User: The target is a TolC family protein from Paraburkholderia, possibly a single domain of it. The site is a helical surface mixing hydrophobic and polar side chains.

Target sequence: MSGSNRPAATIGNAGGGSSTSRSSYVGIRVTIPFFEGFGSTYRIREARAQAELQEANVAETEQQVELNVWKSYEAVRAGAQTMLQTQALQENAGLAFDAAQARYKAGVAGIIELLHAQDALIAANHQRIATQSDWFVARLSLAASLGKLDLGQIQNR

Starting minibinder: DSEESSAEEKAKKNAEEVIDLAKDIEKLLKFMSDDPEVSKKVKKKARKALKVLKKARRELKKNPKKFEEILDKVIDVRGDVREVYLKD

The predicted pose of the binder on its target:
């Protein structure tokens, strides 16, 4: 059973550790009893403040890791769409060059038409190769962000 | 391990695309070299470019990892011929 879908928006003591063991490390409290009534109260408050600061630092780290995973996922998804577009562009430019070639052989087009159609084909091919490289890098970045997510889970121990 | 094999396969795929592009450029250069309305100056440059592209394709088949370098060379060689033709 996943942590309740509502608690994802829950902050603080809503059983935040119900989904993971991460909260166990932020709950450390140090108590040193001596001179009862004066010193121990102050030291308990000081220890709680340090624990709360550590808890906030952990929460920030978890949010940054999650944001990096989301950014990496969006980059991969966007890259896949761009790859489809550049493939279509290359195919269309190829068809246009083939048509220009047929028109040239038929005597109804000159070298300038072939040159322009080929300019488009070259640009499309160049863009496709660049897009494939970018998409490959995005996939590597996603894999790396997922590894950092796993390390983040271990680090909250 | 799997990354090295995947990168090598990707380089081979990209190299084939560059080879195909080079072949298309060679088609244009051949049309230029045979066209009666193209000047002898342009025809001569087109024929030299054809030799360079054929050599580049052979080198790329032997070393697919050079696909980016060869792509730049192929585009540059065509650009030189294009510039001479348009000035003519």

How do they meet?

Expert: The binder uses helices 1 and 3, plus loop residue D35. Every structure and binding effect discussed here is computed, not measured. Each mutant is compared with the reference, meaning the best design so far.

User: Binder E17, in helix 1, forms a salt bridge with target R128. Does E17I weaken or strengthen the grip?

Expert: It strengthens the predicted grip and becomes the reference. I17 lies against target N125, R128 and I129. Covering I129 and the nonpolar stem of R128 probably repays more than an exposed salt bridge does.

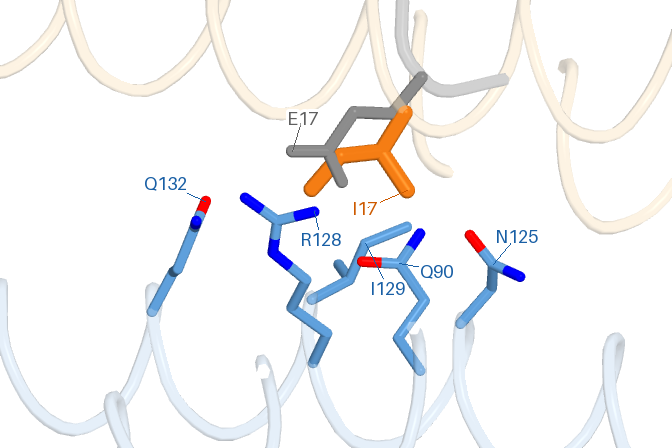
E17I beside target N125, R128 and I129, with the old side chain gray, the new one orange and target residues blue. In every panel, a dashed line is a polar contact in that particular model; the text follows the consensus of the predictions, so the two can differ.

User: Binder D35 hydrogen-bonds to target Y104. Will the target be bound less tightly after D35M?

Expert: Yes, far less tightly in the prediction, so D35 stays. Methionine rests on target Y104 and I111, but the hydrogen bond disappears and contacts shift elsewhere. Nonpolar contact seems a poor substitute for that polar anchor.

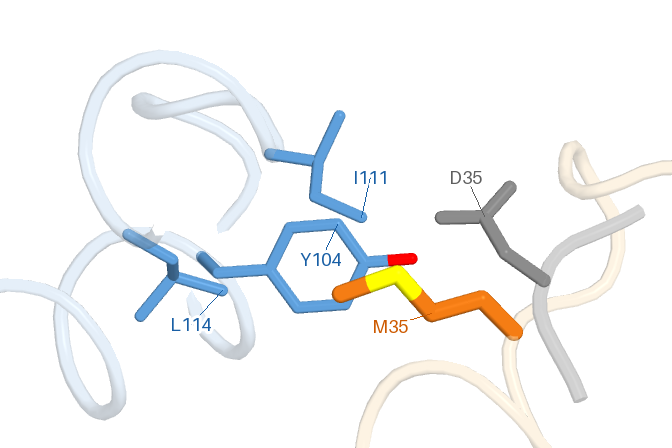
D35M beside target Y104, I111 and L114.

User: Binder E3, early in helix 1, touches target L140. Could E3D cost some grip?

Expert: No, the modelled grip stays as before, and the reference stands. The shorter aspartate has no stable target contact, suggesting that the glutamate contributes little.

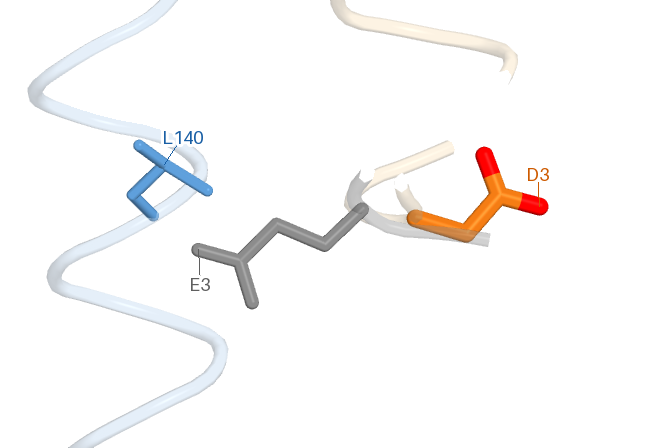
E3D shown with target L140.

User: Binder D24, in helix 1, meets target F97 and L121 and has a backbone hydrogen bond to Q118. Does D24S make the binder less effective?

Expert: No, it is predicted to be more effective, and S24 is carried forward. Serine gives up the F97 and L121 contacts, keeps the backbone bond and adds another hydrogen bond to Q118. That bond may help, as may removing a charge from beside hydrophobic residues.

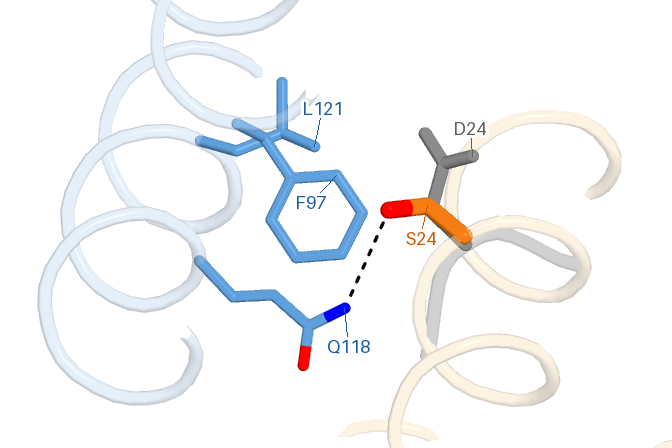
D24S among target F97, Q118 and L121.

User: I need a binder at least as good as the reference. Binder A7, in helix 1, only grazes target F136. Does A7L clear that bar?

Expert: Yes, it matches the reference in predicted binding, though it is not adopted. Leucine settles against F136, but extra bulk here apparently adds little.

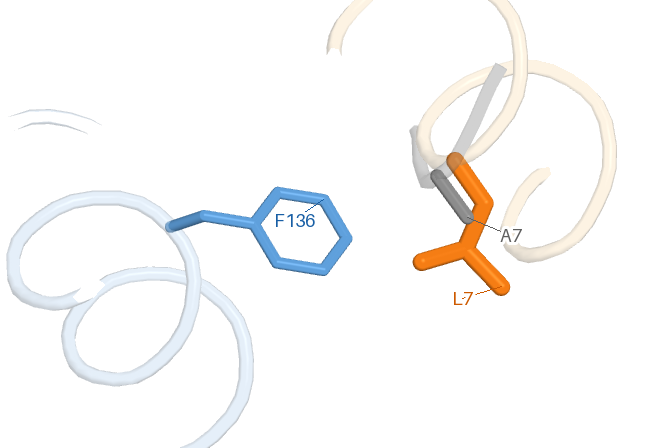
A7L next to target F136.

User: Binder I17 contacts target N125, R128 and I129, while binder D35 leans on and hydrogen-bonds to target Y104. Does I17Q/D35M weaken or strengthen the grip?

Expert: It greatly weakens the predicted grip and is discarded. No reliable bound arrangement emerges, so the new contacts are unknown. D35M is already damaging alone, and the share due to I17Q cannot be separated out.

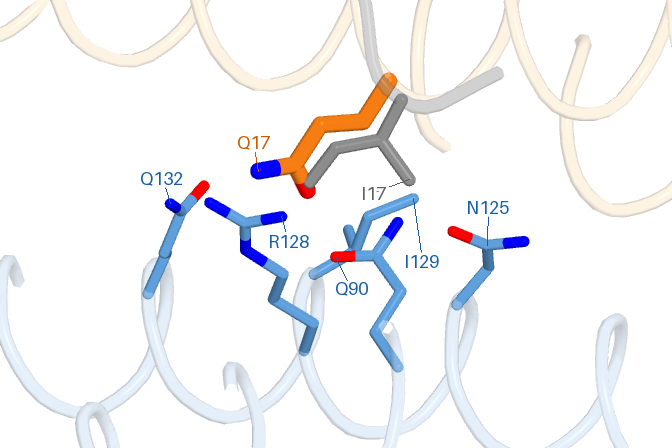
I17Q shown with target N125, R128 and I129.

User: In helix 1, binder E3 now just brushes target L140, and binder K10 rests on target F136. Will the target be bound less tightly after E3L/K10L?

Expert: No, more tightly by the prediction, and both replacements join the reference. L3 sits against target L140, L10 covers target Q132 and F136, and binder N14 gains a hydrogen bond to Q132. Leucines plausibly suit this largely hydrophobic patch better than charged residues, although neither can be credited alone.

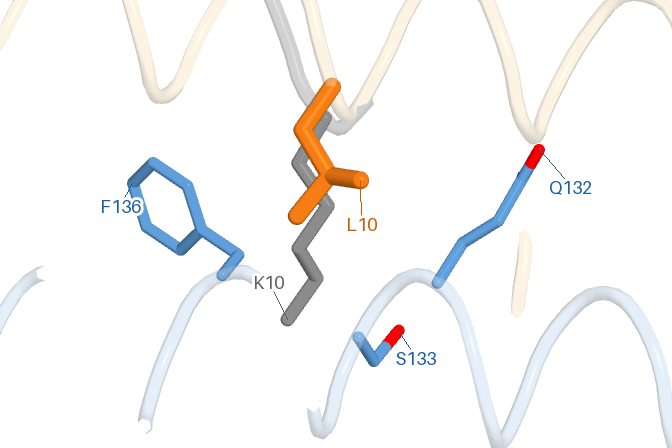
K10L beside target Q132, S133 and F136.

User: Binder L21, midway along helix 1, nestles against target L121, I122 and N125. Could L21K cost some grip?

Expert: Yes, the computed grip loosens, so L21 stays. Lysine still reaches I122 and N125 but loses L121, and binder F67 parts from target I129, among other shifts. The likely problem is a charge placed against hydrophobic side chains, where it has less access to water.

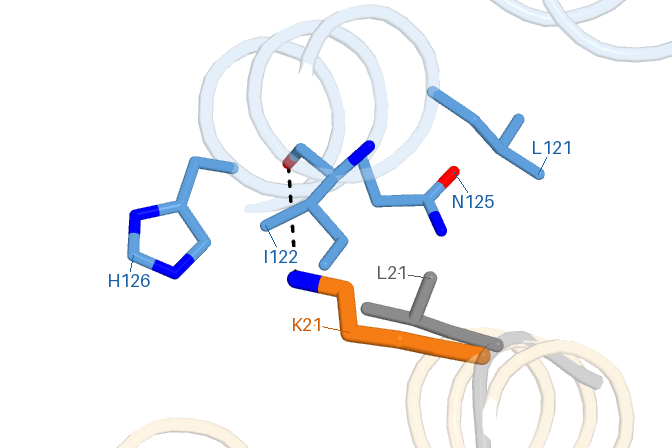
L21K among target L121, I122, N125 and H126.

User: Binder R82, in helix 3, touches target L115 and forms a salt bridge with D119. Does R82M make the binder less effective?

Expert: No, it is expected to be equally effective, and the reference is unchanged. Methionine keeps the L115 contact without the salt bridge. That bridge may be dispensable because binder R78 also pairs with target D119.

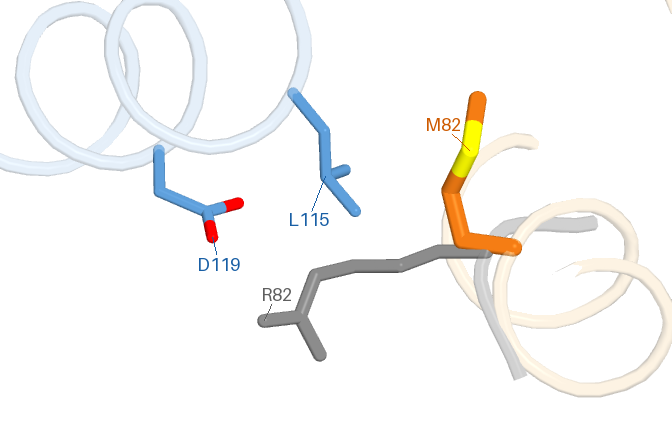
R82M beside target L115 and D119.

User: Binder L3 contacts target L140, and binder Y85, in helix 3, covers target I111, I112 and L115. Is the L3I/Y85W mutant at least as good as the reference?

Expert: Yes, it is a predicted match, without displacing the reference. Both new side chains keep the same partners, so the larger ring seems to find no additional useful surface.

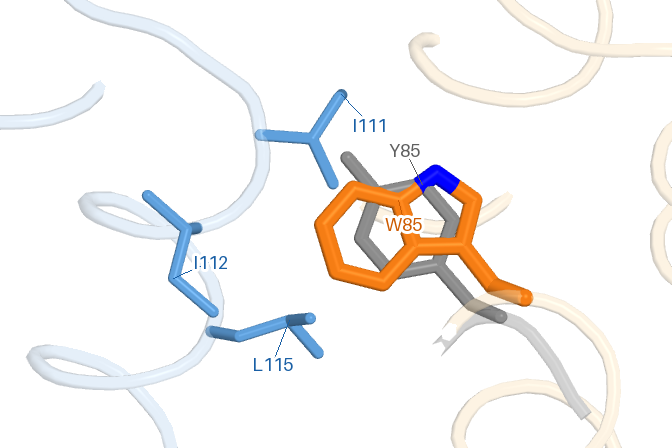
Y85W against target I111, I112 and L115.

User: Does L3S, replacing the binder leucine that meets target L140, weaken or strengthen the grip?

Expert: Neither, the predicted grip is essentially unchanged, and L3 remains. Serine only skims target F136 and L140, which hints that K10L matters more in the earlier pair. Binder S24 also loses its extra hydrogen bond to target Q118, so that bond alone may not explain the benefit of D24S.

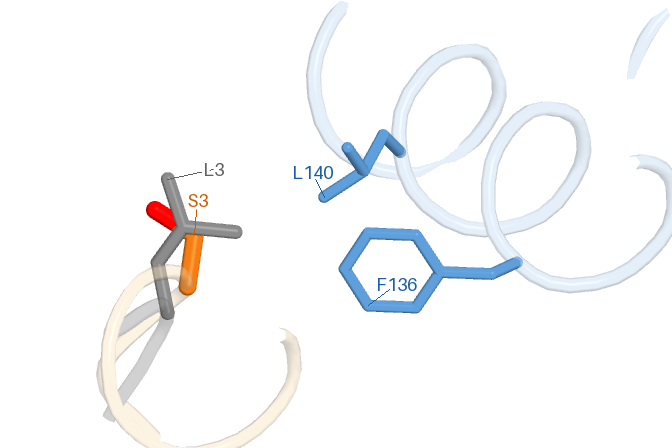
L3S shown with target F136 and L140.

User: With binder L3 on target L140, and binder R82 on target L115 and D119, will the target be bound less tightly after L3V/R82K?

Expert: No, equally tightly as modelled, so the reference holds. Valine still meets L140, and lysine preserves both the L115 contact and the D119 salt bridge. Each retains the original chemistry, which probably explains the tie.

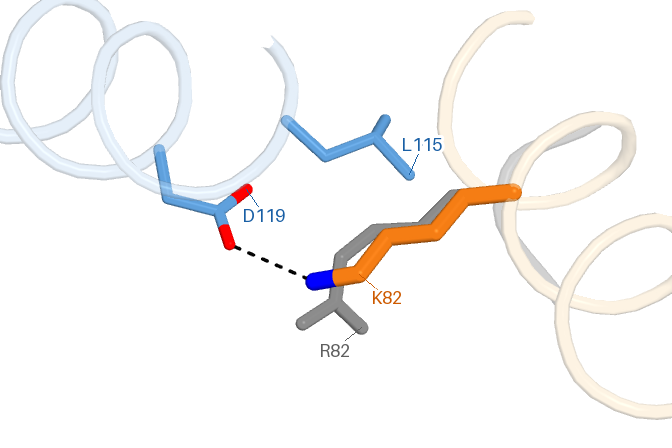
R82K beside target L115 and D119.

User: Late in helix 1, binder K27 grazes target Q101, while binder F31 lies across target Q101, Y104, K105 and L114. Could K27T/F31M cost some grip?

Expert: No, the predicted grip stays as before, and neither replacement is kept. T27 remains marginal, M31 holds every partner except K105, and binder L28 picks up target F97. Flexible methionine may fill much of the space the ring occupies.

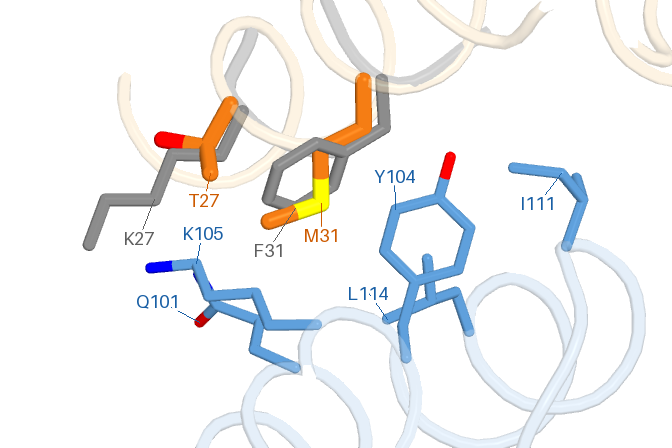
K27T/F31M near target Q101, Y104, K105 and L114.

User: Back in the loop, binder D35 hydrogen-bonds to target Y104. Does D35V make the binder less effective?

Expert: Yes, it is computed to be less effective, so aspartate stays. Valine makes only glancing contact with target Y104 and I111, while binder L21 and S24 each lose some interactions. Neither valine nor methionine reproduces the bond to Y104, which supports its role as an anchor.

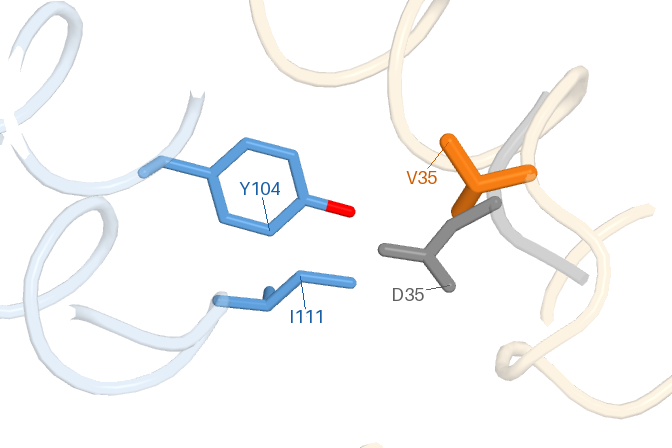
D35V beside target Y104 and I111.

User: In helix 1, binder S6 hardly reaches target F136, and binder L28 sits on target L114, L115 and Q118. Does S6E/L28V at least equal the reference?

Expert: Yes, it matches in predicted binding, but is not carried forward. E6 lies against target F136 and forms a salt bridge with R139. V28 trades target L115 for F97, and binder S24 loses its extra bond to target Q118. Gains and losses may cancel, or each may be small.

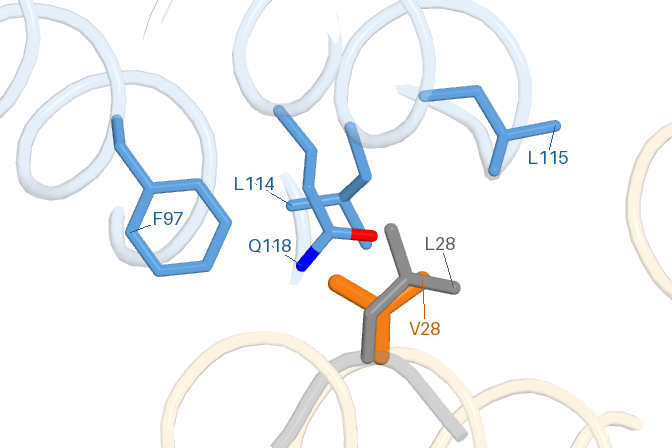
L28V among target F97, L114, L115 and Q118.

User: Which design is best overall?

Expert: The E3L/K10L/E17I/D24S mutant. It is predicted to bind far better than the starting design, and its interface is modelled with confidence.

Final sequence: DSLESSAEELAKKNAEIVIDLAKSIEKLLKFMSDDPEVSKKVKKKARKALKVLKKARRELKKNPKKFEEILDKVIDVRGDVREVYLKD

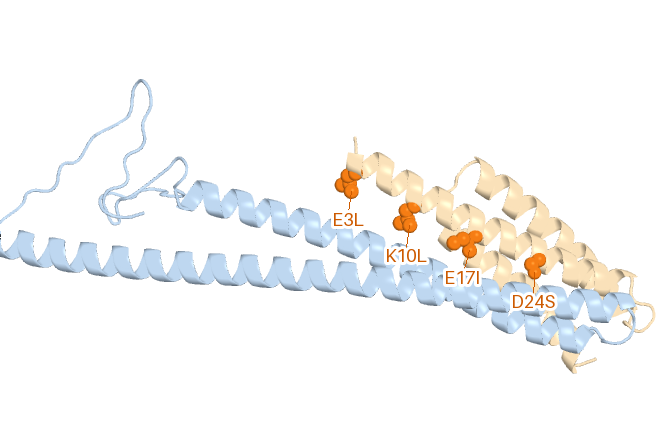
The final complex, with the target pale blue, the binder pale orange and the E3L/K10L/E17I/D24S side chains as orange spheres.

User: What does this target want from a binder?

Expert: The predictions favor a hydrophobic stripe along binder helix 1: L10 on target F136, I17 on target R128 and I129, and L21 on target L121 and I122. They also favor a small, neutral serine at binder position 24, facing target Q118, and an aspartate at 35 to accept a hydrogen bond from target Y104. In helix 3, binder R78 engages target Q118 and D119, though its importance is untested, and an aromatic residue at 85 covers target I111, I112 and L115.

Binder positions 3 and 82 tolerate several side chains, and extra bulk at 7 or 85 brings no evident gain. The predictions argue against lysine at 21, a return to glutamate at 17, and trading the aspartate at 35 for a hydrophobic residue.